# Substitutions in a minibinder against a phage integrase family recombinase

A histidine lies at the heart of this target site, within reach of both helices of a 67-residue minibinder. The target is a site-specific recombinase of the phage integrase family, from Erysipelotrichales. All structures and outcomes here are computed, and none has been confirmed by experiment.

Target sequence: MKTKKFKEISNEWIELKKLSVKYPTIAKYRVVIDTQLAHQFNDYTMEQFNEDIIIAYFNKLSTKENYANSTLLSIRYVLRAIINYSHQKYKTNNCSFELIKIAKKQRQINTLSNSQKINLSNYCFNNFQPISIAVAISLYTGLRIGEICALKWEDINFEDNYIYVYKTVERLKSKEDTGNKTALMILNPKTSSSKRIVPIPLFLNEFLVNYKSRYQIEDNNVFIITGNNKIPDPRTTQYRFNKLCKQFDFNTNFHTLRHSYATNCVMNEVDTKSLSEMLGHSNVGTTLNLYVHSSLEFKKKQINKISRL

Starting binder: MSEEDLGLEQIFSTLAQDFIKEYIDLKEELKRAKSKKKKEEVQEAIDIFEASMRNLIEDYNEFKKRR

A model of the two together, with the target as the first chain:
Amino acid sequence: MKTKKFKEISNEWIELKKLSVKYPTIAKYRVVIDTQLAHQFNDYTMEQFNEDIIIAYFNKLSTKENYANSTLLSIRYVLRAIINYSHQKYKTNNCSFELIKIAKKQRQINTLSNSQKINLSNYCFNNFQPISIAVAISLYTGLRIGEICALKWEDINFEDNYIYVYKTVERLKSKEDTGNKTALMILNPKTSSSKRIVPIPLFLNEFLVNYKSRYQIEDNNVFIITGNNKIPDPRTTQYRFNKLCKQFDFNTNFHTLRHSYATNCVMNEVDTKSLSEMLGHSNVGTTLNLYVHSSLEFKKKQINKISRL
Amino acid sequence: MSEEDLGLEQIFSTLAQDFIKEYIDLKEELKRAKSKKKKEEVQEAIDIFEASMRNLIEDYNEFKKRR
């Protein structure tokens, strides 16, 4: 008789939820499973769950790890849903969560409204500093913070109004298990879909030209953000963005600028295929390839283009 | 699903993956934080990020309704 492990059941539950909820919601659930639940429960059988285990787990999260109530609510929802799913389908133990009391939160987090976007944009275009460049590029081209940090002046074609995007900055740990050293590295994208040409609006082009002139940048082989060969740290850019947001009395993260770019393009009826290309596919290919499957013969033809080493 | 609907799903999937990468990094930073002050700072960043993810989901749902 097969025991049902939490790891197996959580994967089943995620696949079932894909049928009823949208991808961003599924991704949020997957993060909760992978970062919070898996470490604790992957090797549990579903029959091992009881109220005492659940109460002890949430006590640990709230007292020893100091998680906020909003995070605790998310964990409770996902864990309860998985246990209930297993109970309904496999008749495993059902557990009451009624003793897991998590106080309601009424704390409001300011988000980036349209008026805040306008105020932020106007500030950045009138104040020549590194964070202004980063914000302007993200807001009007949708580039990722690491891609912006990797930009050099040579990557901008001012005559044809585009940016060539093919690099990113990441802070990486050593591959060896012998230390906690990290370094900023310039990485090339793994897939060709992440290398792209992104058009820039004329007003952004003019802003960049004026910024370059103001700082008398003559060597195009320097990073835009630092104005020299020192690799810009995305964490420093994020910190400067947070300070700027506090100046305008809102709290958001840098990725919101890219989101704002995308929604603005969609609202203005920019072709969605073109927009997807300009945003750059991350390291995830489409999971819905129902229309085109390359034949074995076609794949052989593509492989024949590869030279032996 | 129409070609427009596939394009919208690809756009918001790409945005969501970027958010999730940062979210994982913040969760790992929270685990490593030792002081109460640092834990509070990281948790505030997480709360802001979760609010931003809700806005992403709301925008996607709104555009799906409009087609």
């Amino acid at each position: 008789m097969k025991t049902k492990k939490f790891k197996e059941i959580s994967n089943e539950w995620i696949e079932l939820k894909k049928l009823s909820v949208k991808y961003p919601t599924i991704a949020k659930y997957r993060v909760v499973i992978d970062t919070q639940l898996a470490h604790q429960f992957n090797d549990y059988t579903m029959e091992q769950f009881n109220e005492d285990i659940i109460i002890a787990y949430f006590n640990k999260l709230s007292t020893k790890e100091n998680y906020a109530n909003s995070t605790l609510l998310s964990i409770r929802y996902v864990l309860r849903a998985i246990i209930n799913y297993s109970h309904q389908k496999y008749k495993t133990n059902n557990c009451s969560f009624e003793l897991i009391k998590i106080a309601k939160k009424q704390r409001q987090i300011n988000t980036l409204s349209n008026s805040q976007k306008i105020n932020l944009s106007n500030y950045c275009f009138n104040n020549f500093q590194p964070i202004s460049i980063a914000v302007a590029i993200s807001l009007y081209t949708g580039l990722r913070i690491g891609e912006i940090c990797a930009l050099k002046w040579e990557d901008i074609n001012f005559e044809d109004n585009y940016i060539y995007v093919y690099k990113t900055v990441e802070r990486l740990k050593s591959k060896e298990d012998t230390g906690n050293k990290t370094a900023l590295m310039i990485l090339n994208p793994k897939t060709s879909s992440s290398k792209r040409i992104v058009p820039i609006p004329l007003f952004l082009n003019e802003f960049l030209v004026n910024y370059k002139s103001r700082y008398q940048i003559e060597d195009n082989n320097v990073f835009i953000i630092t104005g020299n060969n020192k690799i810009p740290d995305p964490r420093t850019t994020q910190y400067r963005f947070n300070k700027l947001c506090k100046q305008f009395d809102f709290n958001t993260n840098f990725h919101t600028l890219r989101h704002s770019y995308a929604t603005n393009c969609v609202m203005n009826e920019v072709d969605t295929k073109s927009l997807s290309e300009m945003l750059g596919h991350s390291n995830v290919g489409t999971t819905l390839n129902l229309y085109v499957h390359s034949s074995l013969e076609f794949k052989k033809k593509q492989i024949n283009k590869i030279s032996r080493l | 699903m129409s070609e427009e609907d596939l394009g919208l799903e690809q756009i918001f999937s790409t945005l969501a993956q970027d958010f999730i990468k940062e979210y994982i990094d913040l969760k790992e930073e929270l685990k490593r934080a030792k002081s109460k002050k640092k834990k509070e700072e990281v948790q505030e960043a997480i709360d802001i990020f979760e609010a931003s993810m809700r806005n992403l989901i709301e925008d996607y749902n709104e555009f799906k309704k409009r087609r």

Each design makes substitutions in the incumbent, the best binder so far, and is compared with it.

## Leucine 6 to tryptophan

Leu6, in the binder's first helix, rests against target Tyr291. How does tryptophan compare?

It probably matches the starting design, which remains the incumbent. Trp6 meets target Thr286 instead, apparently an even trade.

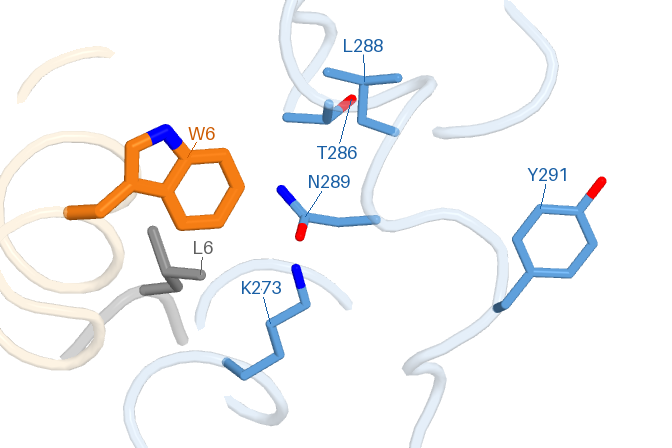
Leucine 6 to tryptophan, with the old side chain gray, the new one orange, and target residues including Thr286 and Tyr291 blue. Throughout, dashed lines are the polar contacts of just the one model drawn; a bond that most other predictions lack is treated as absent in the text.

## Phenylalanine 19 to tyrosine

Phe19, in the first helix, lies against target His255. Is the tyrosine variant worth synthesizing for tighter binding?

Yes, on this prediction, and Tyr19 is carried forward. The ring keeps its partner, while binder Phe49 gains contact with target Asn253 and His255. The added hydroxyl may suit these polar surroundings, though it shows no hydrogen bond to the target here.

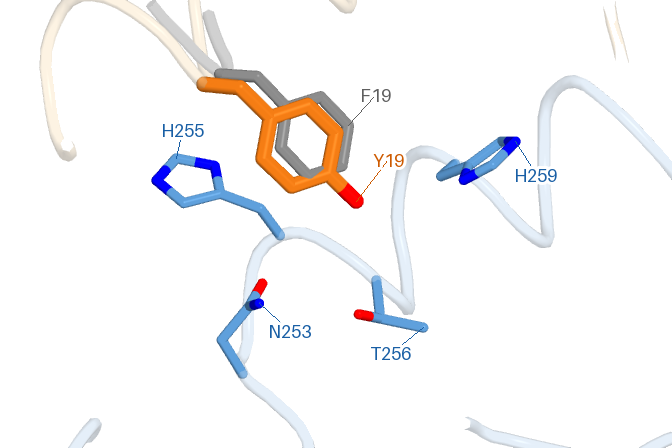
Phenylalanine 19 to tyrosine, beside target Asn253, His255 and His259.

## Isoleucine 11 to asparagine

Ile11, in the first helix, nestles among target Thr272, Leu275, Ser276 and Leu279. Is asparagine a gain, a loss or neutral?

A large predicted loss, so Ile11 stays. The binder can no longer be placed reliably. A small polar amide presumably replaces neither the shape nor the hydrophobic surface that isoleucine offers the two leucines.

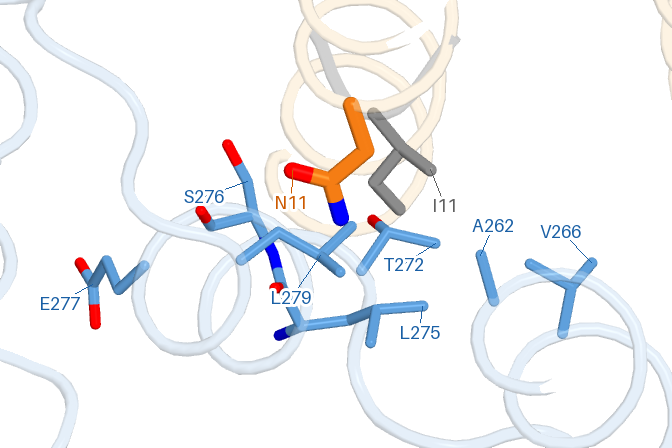
Isoleucine 11 to asparagine, laid onto the incumbent's pose near target Thr272, Leu275 and Leu279.

## Leucine 8 to phenylalanine and glutamine 43 to asparagine

Leu8, in the first helix, contacts target Val266, while Gln43, in the second, grazes target Tyr67 and Ala68. What do these substitutions do to the interaction?

They are predicted to tighten it, and both join the incumbent. Phe8 only brushes target Thr272, but Asn43 settles against Tyr67 and Ala68 and hydrogen-bonds to the target backbone at Asn66. Binder Glu3 also gains a salt bridge to target Lys273. The shorter amide may fit the target loop better, although neither substitution can be credited alone.

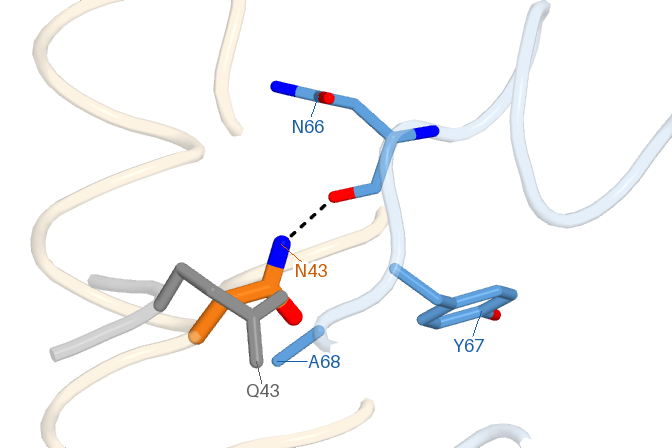
Glutamine 43 to asparagine, beside target Asn66, Tyr67 and Ala68.

## Arginine 67 to leucine

Arg67, at the binder's tail, makes glancing contact with target Thr272. Would the leucine variant bind more tightly or more loosely?

More loosely, by prediction, so arginine stays. Leu67 finds no lasting partner, and contacts with target Ala262 and Ile109 disappear elsewhere. The faint original contact does not explain these wider changes.

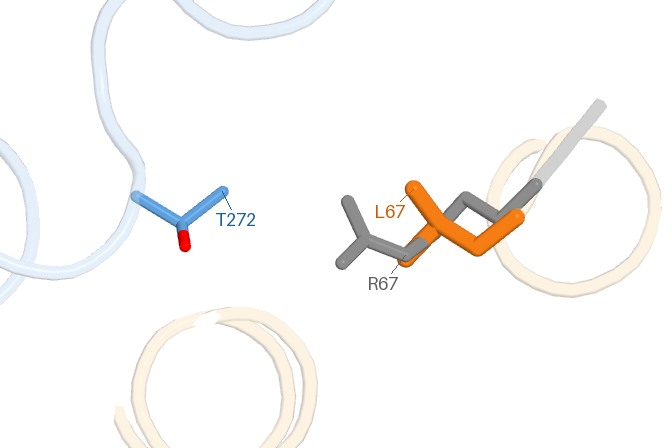
Arginine 67 to leucine, near target Thr272.

## Serine 13 to alanine and asparagine 43 to glutamine

Ser13, in the first helix, touches target Tyr23, and Asn43 holds the target loop from Asn66 to Ala68. What is the binding outcome of changing both?

A predicted reduction, and neither is kept. Neither new residue has a steady partner, the binder shifts, and its Ile20 leaves target Ala27 and Val31. This again suggests that asparagine's length suits position 43, but losing the serine could also matter.

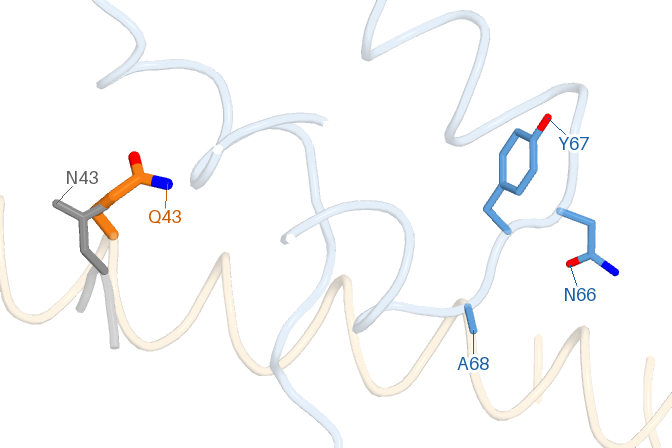
Asparagine 43 to glutamine, beside target Asn66, Tyr67 and Ala68.

## Glutamate 22 to aspartate

Glu22, in the first helix, just reaches target His255. How does the shorter acid fare against the incumbent?

It probably performs about equally, and Glu22 stays. Asp22 hydrogen-bonds to that histidine, but contacts with target Tyr67 and Ile109 lapse elsewhere, perhaps cancelling the benefit.

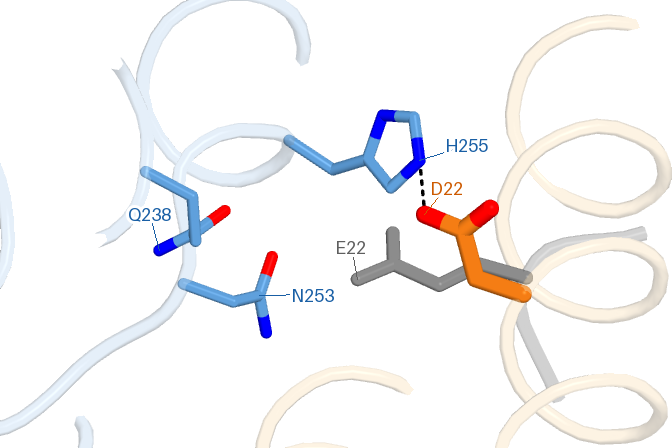
Glutamate 22 to aspartate, near target Gln238, Asn253 and His255.

## Lysine 21 to arginine and isoleucine 48 to glutamate

Lys21, in the first helix, forms a salt bridge with target Glu170. Ile48, in the second, covers target Ile109, Asn251, Thr252 and Asn253. Is this double variant worth making for tighter binding?

Probably not; predicted binding looks unchanged, and the incumbent stands. Arg21 approaches the like charge of target Arg144, and Glu48 only skims the target loops. A new salt bridge from binder Glu29 to target Arg235 may compensate.

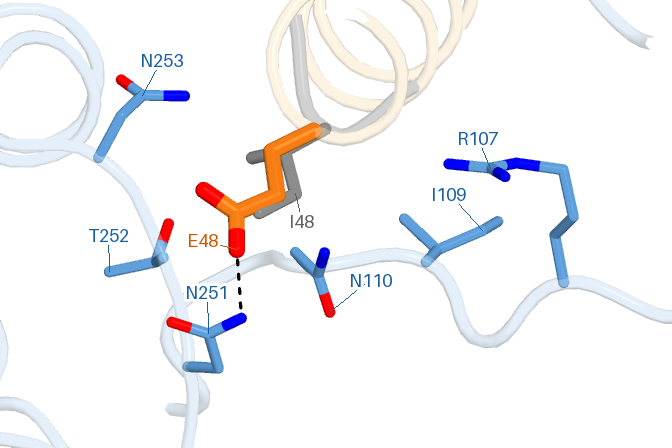
Isoleucine 48 to glutamate, near target Ile109, Asn251, Thr252 and Asn253.

## Phenylalanine 63 to leucine

Phe63, late in the second helix, leans on target Thr263, Val266 and Met267. Does leucine count as gain, loss or neutral?

A computed gain, and Leu63 enters the incumbent. It touches Thr263 and Val266 but not Met267, while binder Asp59 adds contact with target His259. A smaller hydrophobic side chain may let the helices seat together more comfortably.

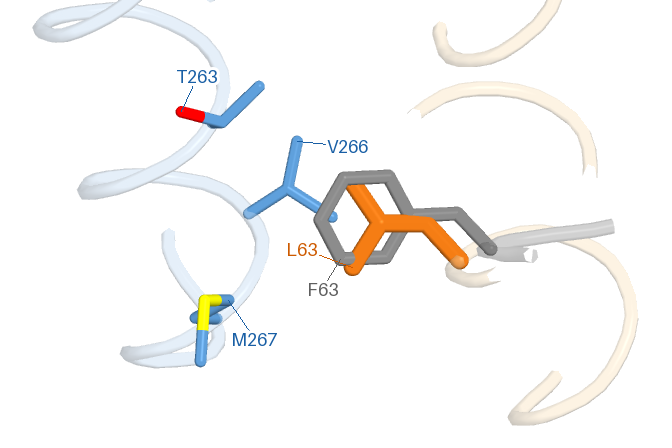
Phenylalanine 63 to leucine, beside target Thr263, Val266 and Met267.

## Isoleucine 11 to leucine

Binder Ile11 still sits among target Thr272, Leu275, Ser276 and Leu279. What does its isomer do to the interaction?

It loosens the modelled interaction greatly and is dropped. Leu11 keeps both leucines and reaches target Ala262, but loses Thr272 and Ser276. Taken with the asparagine result, this suggests that the pocket favors isoleucine's particular branching, and that hydrophobicity is not enough.

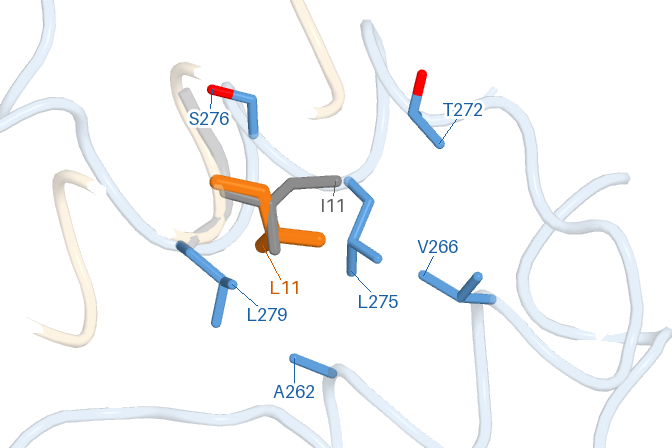
Isoleucine 11 to leucine, among target Ala262, Thr272, Leu275, Ser276 and Leu279.

## Isoleucine 48 to tyrosine and leucine 56 to arginine

In the second helix, Ile48 contacts target Ile109 and Asn251 through Asn253, and Leu56 meets target His259. Would this variant hold the target more tightly or more loosely?

Far more loosely, the prediction says, so neither substitution is kept. No dependable pose emerges. Tyrosine may crowd the loops, or arginine may bury a charge against the histidine; the two effects cannot be separated.

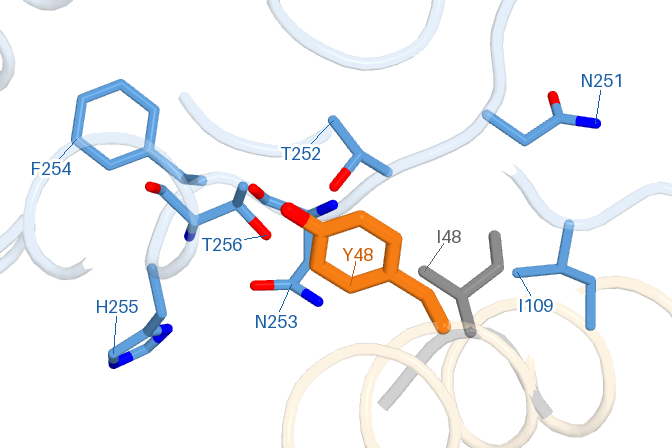
Isoleucine 48 to tyrosine, laid onto the incumbent's pose near target Ile109, Asn251 and Asn253.

## Glutamine 10 to tryptophan and asparagine 55 to glutamine

Gln10, in the first helix, touches target Ser276 and His281, and Asn55, in the second, touches target Thr111. What happens to binding when both grow?

No meaningful shift is predicted, and the incumbent stays. Trp10 meets target His281 and Leu290, while Gln55 adds target His259. Binder Glu4 loses its hydrogen bond to target Thr272, so gains and losses may balance.

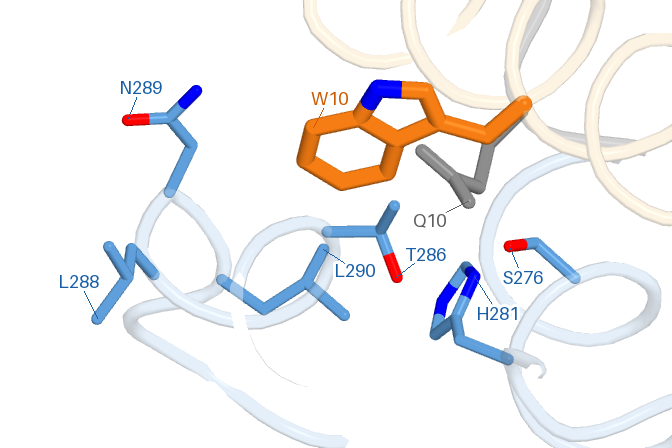
Glutamine 10 to tryptophan, near target Ser276, His281 and Leu290.

## Aspartate 59 to leucine

Asp59, in the second helix, hydrogen-bonds to target His259 and touches target Thr263. How does leucine measure up?

It probably falls far short of the incumbent, so Asp59 stays. The binder's placement becomes uncertain. Leucine is similar in shape, but its side chain cannot hydrogen-bond, which likely deprives the histidine of an important partner.

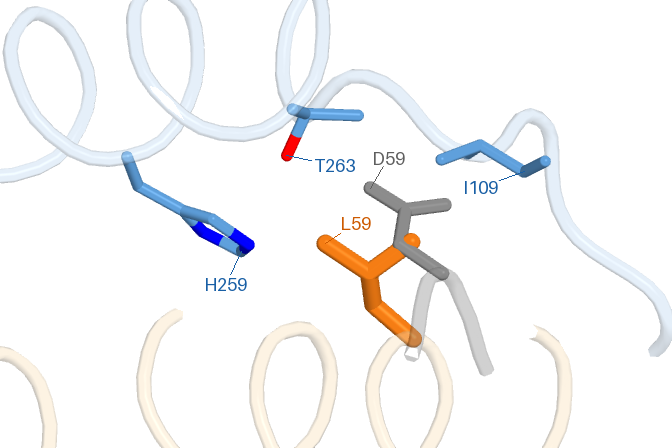
Aspartate 59 to leucine, laid onto the incumbent's pose near target Ile109, His259 and Thr263.

## Leucine 26 to glutamine

Leu26, in the first helix, has no persistent target contact. Does glutamine merit synthesis for tighter binding?

Probably not; computed binding is about the same, and Leu26 stays. Gln26 also lacks a partner, and the few contacts exchanged elsewhere seem to even out.

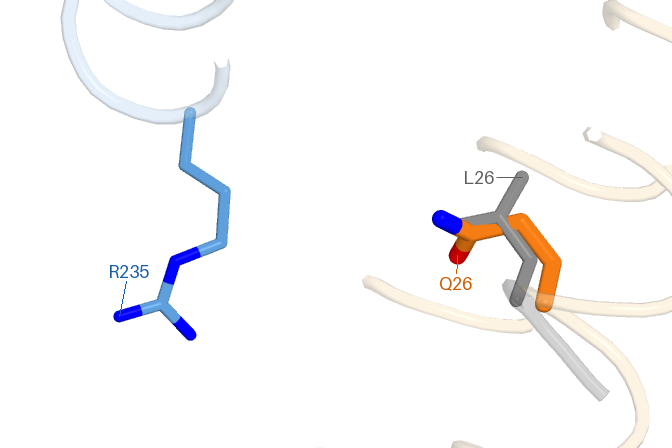
Leucine 26 to glutamine, with target Arg235.

## The best design and what the target favors

The best design combines leucine 8 to phenylalanine, phenylalanine 19 to tyrosine, glutamine 43 to asparagine and phenylalanine 63 to leucine. It ranks far above the start, with a confidently predicted interface.

Final binder: MSEEDLGFEQIFSTLAQDYIKEYIDLKEELKRAKSKKKKEEVNEAIDIFEASMRNLIEDYNELKKRR

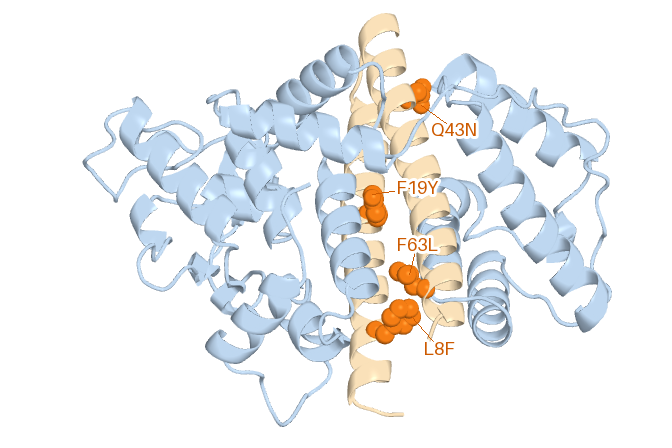
The final complex, with the target pale blue, the binder pale orange and the substituted side chains as orange spheres.

The predictions most clearly favor two binder residues: Ile11 in the pocket by target Leu275 and Leu279, and Asp59 as a hydrogen-bond partner for target His259. They prefer tyrosine at 19 and leucine at 63 over phenylalanine. Asn43 with Phe8, and Ile48 with Leu56, are supported only through paired substitutions. Binder Asp18 forms salt bridges with target Arg144 and Arg258, though no design tests it.

Binder positions 6, 22 and 26 appear to tolerate the replacements tried, without gain. The predictions argue against reshaping position 11, putting leucine at 59 or 67, or combining an aromatic ring at 48 with a positive charge at 56.